# Reshaping a nanobody against stage II sporulation protein R

The surface this nanobody covered on stage II sporulation protein R, from Lachnospiraceae, consisted mostly of beta strands. Hydrophobic side chains lay among charged and polar ones, and a glycine-rich loop offered backbone for hydrogen bonding.

Target sequence: MNKNWKKGIFFLLLFLAVMPMIHMYREQRMQKEIAEKILRFHVIANSDSREDQELKLKVRDAVGLYMKDQMKEVTNRKEAEETANANLKKIEKVAEDVIAKEGRSYTVNAFIGPVDFPLKTYGAYSFPAGTYEAVEVVIGEGAGKNWWCVMYPNMCFQGSMYEVIDEKAETSLQEVLTQEEYDSIIEDSDYKIQFKYLSFLNHYL

Starting nanobody: EVQLVESGGGLVQTGDSLRLSCAASGSNVSHSLMAWFRQAPGKQRELVARVSGSGETYYADFAKVRFTISRDTAKQTVYLQMSSLRPEDTAVYYCAVPYFEDTYWGQGTQVTVSS

Structure prediction before any mutation:
């Protein structure tokens, strides 16, 4: 066998071993870079009862709307955090007012800090799992299922996978994220075209 | 998936102290809220205390003076130090962690306080 053939096989095998490690490193770095640029939102219900789960969604909507108004002039995650932190007591009050309107009397505690989020998809956007700075709102005992969204840029009203993406939210993501970061979270036909192209190449290998 | 294992329950006398522990495994919950609940016979389960991922604590009114919640993030463990125990503290104590889409519960540890 030609020594050049054996060297070619060795370098191919080395390439195949290294590429997954480079890919994993890039994905971890990408999540951290995205997390530096967004502020997330997390609401924990009092219980798993239907009434408490419905109440959680009403609290989410009211707090999301209130904070959207408070963040009109915010241009980065740091400013969003400062604004949210300055508003923690008002966030609690907005939530408690919704709760009282629904005939309930739960207390609400709001915090800001690091929170572990799952992979979450909002319309065409999938945000990677990991640690994010977030506003956390706990209703009553906090024994119920959770709701997750993005407070900055505001995407809290886009919880359904079939929901039409607000043009403002799309523009805000493009302004907040680098092109590479934006491309990493958006699900589009370019990814499927690239996969199809790789499948086509299998015929010639 | 999060697995929670409580320990430290038992039979004690009025006035005694007891330390409960809850170890989390299966997933990294270092930034998750962790909580203690209790359920006495014939009563509904109620919050005792919780601690956020950033260390913010909250206590039910009955627990504010006599109980202390703490966590060891490196060990993924939450503790409940209970002091000046009373017969009305007799209950099964549950650890709870809201993690991702669900809240995970341990199987509970029995605390019995005799007169």
């Amino acid at each position: 066998m030609n020594k050049n053939w054996k060297k070619g096989i060795f370098f191919l095998l080395l390439f195949l071993a290294v590429m997954p490690m480079i890919h994993m490193y890039r994905e971890q770095r990408m999540q951290k870079e995205i997390a530096e640029k967004i502020l997330r939102f997390h609401v924990i219900a009092n219980s798993d009862s239907r009434e408490d789960q419905e109440l959680k969604l009403k609290v989410r909507d009211a707090v999301g709307l209130y904070m959207k108004d408070q963040m009109k002039e915010v241009t980065n995650r740091k400013e969003a955090e400062e604004t949210a932190n300055a508003n923690l007591k008002k966030i609690e009050k907005v939530a408690e007012d919704v709760i009282a309107k629904e005939g309930r009397s739960y207390t609400v505690n709001a915090f800001i800090g690091p929170v572990d989020f799952p992979l979450k998809t909002y319309g065409a956007y999938s945000f990677p799992a990991g640690t994010y700075e977030a506003v956390e709102v706990v209703i009553g005992e906090g024994a119920g299922k959770n709701w997750w969204c993005v407070m900055y840029p505001n995407m809290c009203f886009q919880g359904s996978m079939y929901e039409v993406i607000d043009e403002k939210a799309e523009t805000s993501l493009q302004e907040v994220l680098t092109q590479e970061e934006y491309d990493s979270i958006i699900e589009d036909s370019d990814y499927k075209i690239q996969f199809k192209y790789l499948s086509f190449l299998n015929h010639y290998l | 998936e999060v697995q929670l294992v409580e320990s430290g329950g038992g039979l004690v006398q009025t006035g005694d102290s007891l330390r409960l522990s809850c170890a989390a495994s299966g997933s990294n919950v270092s930034h998750s809220l962790m909580a203690w609940f209790r359920q006495a016979p014939g009563k509904q389960r109620e919050l005792v205390a919780r601690v956020s991922g950033s260390g913010e604590t909250y206590y039910a009114d009955f627990a504010k003076v006599r109980f202390t919640i703490s966590r060891d993030t490196a060990k993924q463990t939450v503790y409940l130090q209970m002091s000046s125990l009373r017969p009305e503290d007799t209950a099964v104590y549950y650890c709870a962690v809201p993690y991702f889409e669900d809240t995970y519960w341990g199987q509970g540890t029995q605390v019995t306080v005799s007169s």

All structures and binding outcomes here were computed, not measured. Numbering runs sequentially along each chain, without an antibody scheme.

At the start, the binder's CDR1 lay against target P114, V115 and D116, and CDR2 met target N109, F111 and V138. CDR3 reached target I44, P118, K120 and N146, while the framework covered target E141 and A143. A script chose the substitutions, applying each step to the best design so far, called the baseline.

## Step 1: H31N/L33W

In CDR1, binder H31 rested against target P114, V115, D116 and T131, while binder L33 grazed target I44, E136 and V138. Here's what H31N/L33W did to this binder: it sharply lowered predicted affinity.

No reliable bound arrangement emerged, and the pair was dropped. Asparagine may have covered too little surface, or tryptophan may have been too bulky, but their effects could not be separated.

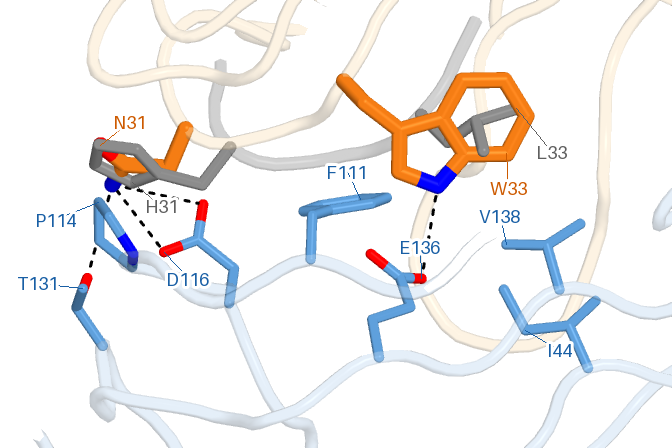
H31N/L33W near target I44, P114, D116 and E136, with old side chains in gray, new ones in orange and target residues in blue. Throughout, dashed lines are the polar contacts of just the one model drawn; the description keeps to bonds found in a majority of the models.

## Step 2: R50S

Binder R50, in CDR2, lay across target V138 and hydrogen-bonded to target N109 and the backbone of G140. R50S gave a much worse predicted binder.

The variant had no dependable placement and was discarded. Serine can form hydrogen bonds, but was probably too short to reach arginine's partners.

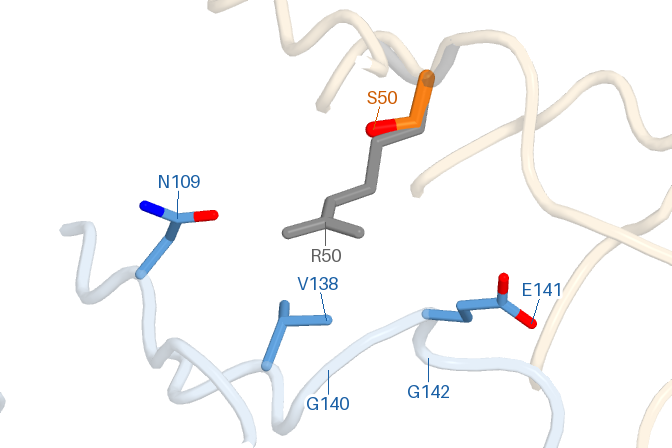
R50S laid onto the earlier design's pose, beside target N109, V138 and G140.

## Step 3: R50L

Leucine next replaced binder R50, putting a hydrophobic side chain where arginine met target N109, V138 and G140. Once R50L was made, the modelled interaction was severely undermined.

The complex was left uncertain, and arginine stayed. Leucine might suit target V138, but its side chain cannot donate hydrogen bonds, which likely mattered here.

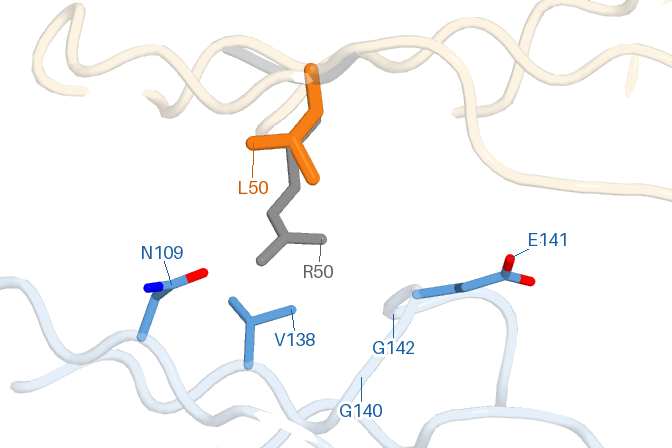
R50L superimposed on the earlier pose, with target N109, V138 and G140.

## Step 4: R50T

Threonine, small and branched, took over binder R50's place beside target N109, V138 and G140. The interaction made by the R50T variant lost much of its predicted strength against the baseline.

With no trustworthy pose to inspect, insufficient reach was again a plausible cause. The starting design remained the baseline.

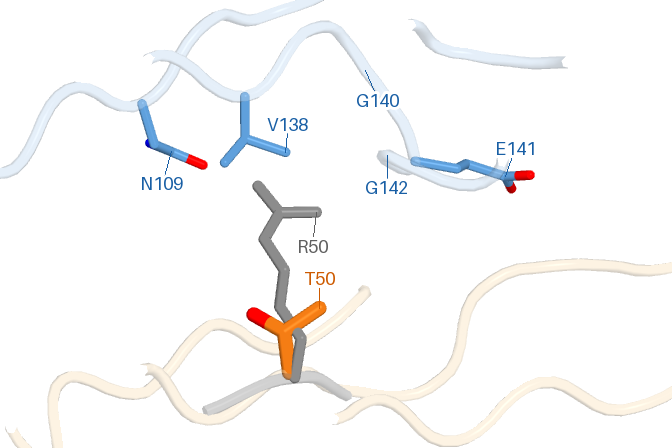
R50T on the earlier pose, alongside target N109, V138 and G140.

## Step 5: S54G

Binder S54, in CDR2, had no consistent contact with the target. As a result of S54G, predicted affinity was gained, and the variant became the baseline.

The glycine only brushed target P114, but over in CDR1, binder S30 and H31 acquired backbone hydrogen bonds to target D116. Glycine takes little room and allows unusual backbone angles, so it may have let the neighboring loops settle more closely.

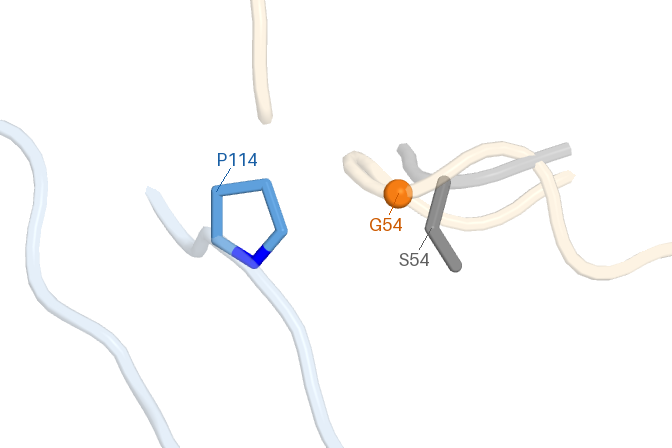
S54G shown with target P114.

## Step 6: G54A/Y58F

This step added a methyl group to binder G54, at the edge of target P114, and removed the hydroxyl from binder Y58, which leaned on target N109. Here's what the pair did: it greatly reduced computed affinity.

The variant lacked a convincing pose and was set aside. Alanine may have cost the loop its freedom, or the hydroxyl may have mattered, but neither substitution was tried alone.

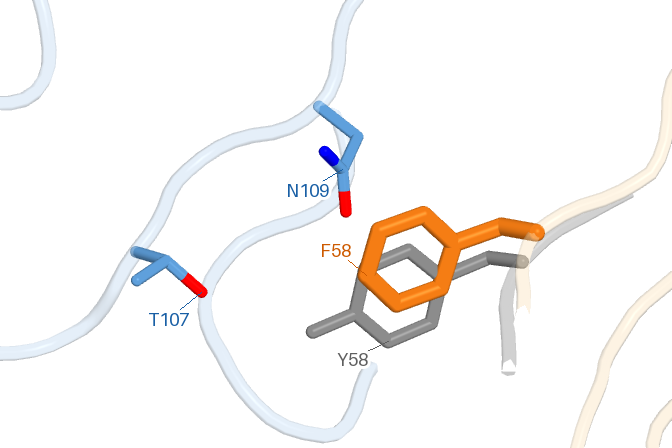
Y58F shown with target T107 and N109.

## Step 7: R50Q

Binder R50 still bridged target N109, V138 and G140 when it was exchanged for glutamine. R50Q made a far worse binder in the prediction.

No binding geometry could be trusted, and the baseline stood. Glutamine donates hydrogen bonds, but it is neutral and shorter than arginine, suggesting that polarity alone was insufficient.

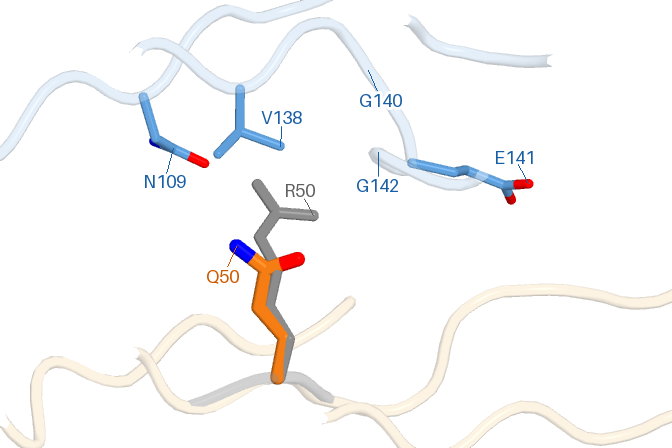
R50Q overlaid on the earlier pose, near target N109, V138 and G140.

## Step 8: Y58I

Isoleucine replaced binder Y58, the CDR2 aromatic residue resting on target N109. Once Y58I was made, the predicted interaction was weakened, so tyrosine was kept.

Isoleucine touched both target N109 and F111, but binder S52 lost its own packing against that phenylalanine. The branched side chain may have gained its contact at a neighbor's expense.

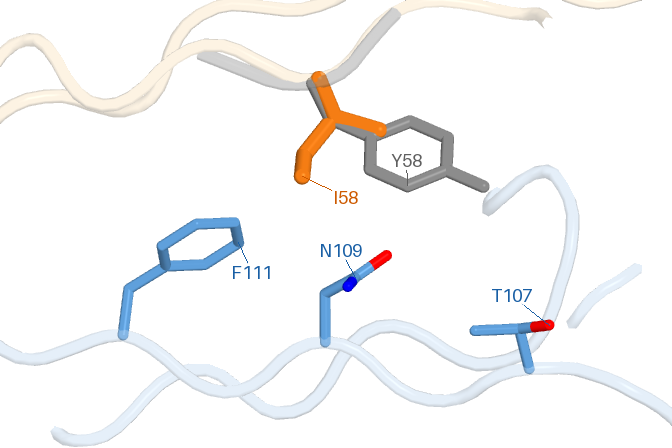
Y58I beside target T107, N109 and F111.

## Step 9: R50K

Lysine put a different positive side chain in place of binder R50, the partner of target N109, V138 and G140. The R50K variant's modelled interaction lost a great deal of strength against the baseline.

It could not be placed reliably and was dropped. Since even lysine fell short, the site probably depended on arginine's reach together with its flat guanidinium group, which donates hydrogen bonds in several directions.

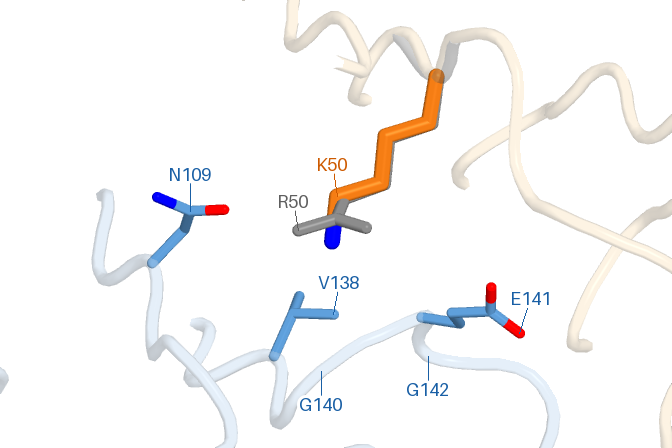
R50K mapped onto the earlier pose, with target N109, V138 and G140.

## Step 10: L33D

Binder L33 made only glancing contact with target I44, F111, E136 and V138. As a result of L33D, much of the expected affinity was lost.

No clear pose emerged, and leucine stayed. Aspartate would have brought a negative charge into a largely hydrophobic patch beside acidic target E136, a likely mismatch even for a lightly engaged position.

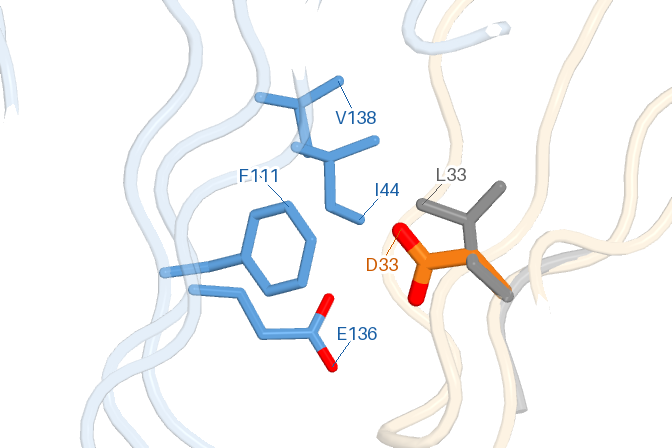
L33D laid onto the earlier pose, among target I44, F111, E136 and V138.

## Step 11: P98V

Binder P98, in CDR3, sat against target I44. Here's what P98V did to the nanobody: it lowered predicted affinity steeply.

The bound structure was uncertain, so contacts offered no explanation. Valine kept the hydrophobic character, but this version of the loop may have relied on proline's constrained backbone. The baseline was unchanged.

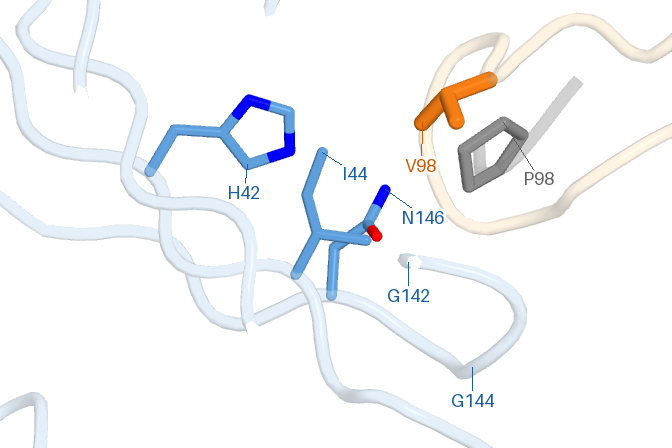
P98V near target H42, I44 and N146.

## Step 12: S32H

Binder S32, in CDR1, made a backbone hydrogen bond to target D116. S32H produced a worse predicted binder and was not kept.

The new histidine pressed against target D116. Binder S30 and H31 lost their backbone hydrogen bonds to that aspartate, although H31 gained a different hydrogen bond to it. Binder L47 also lost its packing against target E141. The larger side chain may have nudged the nanobody out of position.

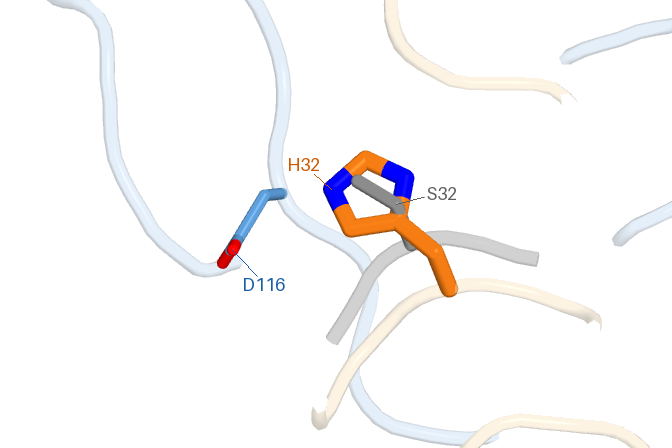
S32H beside target D116.

## Step 13: G53R

Binder G53, in CDR2, lay just within reach of target P114. Once G53R was made, the computed interaction was badly undermined.

The variant had no credible placement, so glycine remained. There may have been no room for arginine, or the turn may have needed glycine's flexibility.

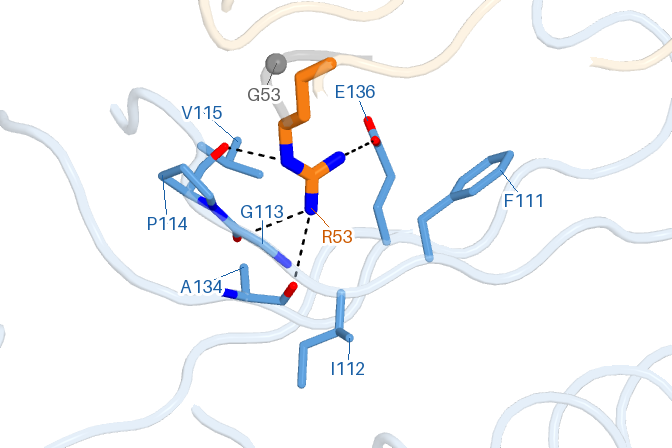
G53R with target F111, P114 and E136.

## Step 14: E56N

Binder E56, also in CDR2, lay against target F111. The interaction made by the E56N variant gained predicted strength over the baseline, and the substitution was carried forward.

Asparagine met the same phenylalanine, so the contacts did not explain the gain. Perhaps a shorter, neutral side chain was easier to shield from water beside an aromatic ring.

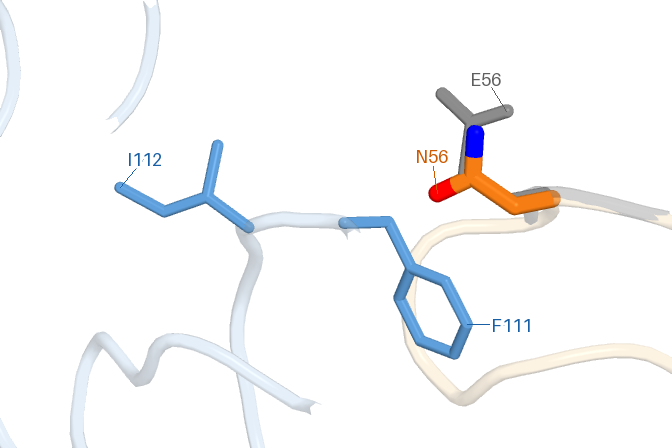
E56N next to target F111 and I112.

## Step 15: P98I/F100G

In CDR3, binder P98 now only skimmed target I44 and N146, while binder F100 rested on target P118. As a result of P98I/F100G, modelled affinity was gained, and both substitutions joined the baseline.

Binder I98 settled against target I44, and binder G100 made backbone hydrogen bonds to target N146 and W148. Binder Y99 picked up packing against target D116, F117 and P118, while binder H31 lost a hydrogen bond to target T131.

The loop appeared to have rearranged, with tyrosine taking over from phenylalanine. That new context might explain why isoleucine was accepted where valine alone was not, though neither substitution could be credited separately.

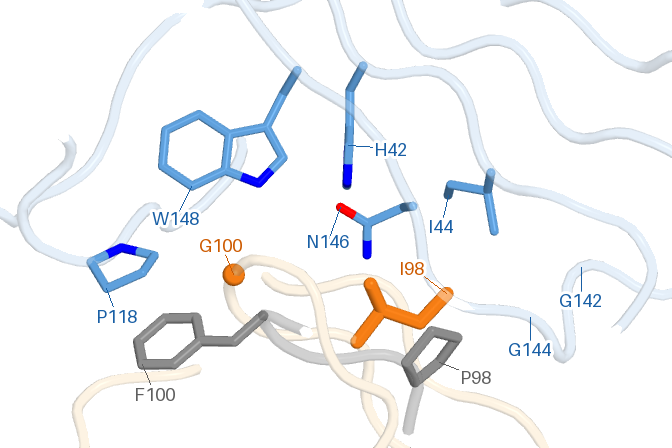
P98I/F100G with target I44, P118, N146 and W148.

## Step 16: G54T

Binder G54 was still in faint contact with target P114. Here's what G54T did: it lowered predicted affinity, so glycine stayed.

Threonine packed against target G113 and P114, but binder H31 lost its packing with target T131, and binder E101 lost a backbone hydrogen bond to target N146. As with the original serine, a side chain here may have hindered the fit elsewhere.

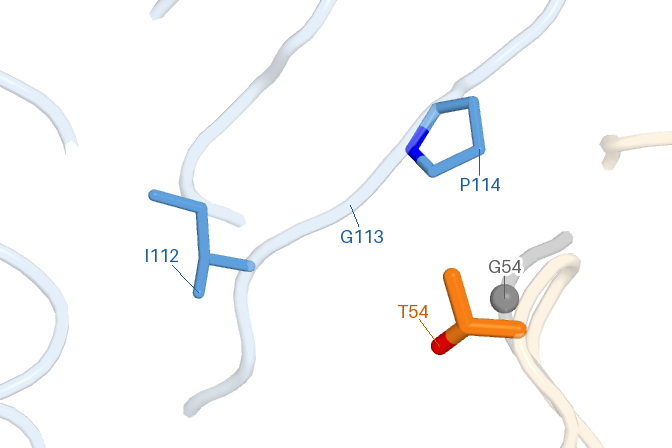
G54T beside target I112, G113 and P114.

## Step 17: S32D

In this baseline, binder S32 touched target D116 only lightly. S32D yielded a far worse predicted binder and was discarded.

The new aspartate sat against target D116, bringing like charges together. That target residue lost its backbone hydrogen bonds from binder S30 and H31 and its packing with binder Y99. Repulsion was the likely cause, perhaps adding to the crowding suggested by histidine.

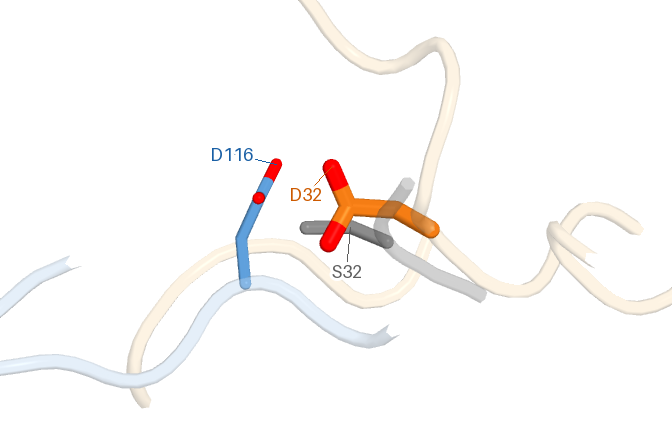
S32D shown with target D116.

## The final design

The best design came from step 15 and carried S54G/E56N/P98I/F100G. It was predicted to bind far better than the start, with a confidently modelled interface.

Final nanobody: EVQLVESGGGLVQTGDSLRLSCAASGSNVSHSLMAWFRQAPGKQRELVARVSGGGNTYYADFAKVRFTISRDTAKQTVYLQMSSLRPEDTAVYYCAVIYGEDTYWGQGTQVTVSS

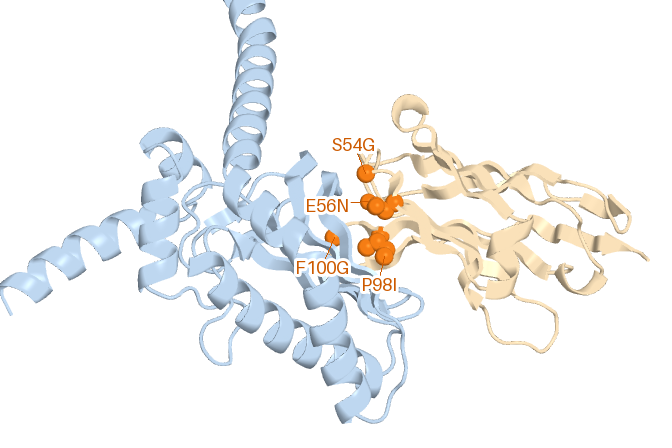
The whole final complex, with the target in pale blue, the binder in pale orange and side chains that differ from the start as orange spheres.

## What this target wants from a binder

The predictions most consistently favored arginine at binder position 50, which in the final model lay over target V138 and hydrogen-bonded to the backbone of target G140. Nearby, binder F37 and L47 held target E141. Elsewhere in CDR2, they favored glycines at 53 and 54, tyrosine over isoleucine at 58, and neutral asparagine at 56, which joined binder S52 against target F111.

Target D116 was a focal point, taking backbone hydrogen bonds from binder S30 and H31 and packing from binder Y99. Small, neutral serine suited binder position 32, and hydrophobic leucine suited 33.

In CDR3, the favored combination put isoleucine at 98 against target I44 and glycine at 100, its backbone bonded to target N146 and W148. The acidic binder residues E101 and D102 formed salt bridges with target K120 and K145, respectively, though neither was varied.

The predictions argued against replacing binder R50, placing acids at binder positions 32 or 33, adding bulk at 32, 53 or 54, and introducing valine alone at 98. Overall, they favored compact CDR1 and CDR2 turns and a CDR3 able to bring its backbone up to the target's strands.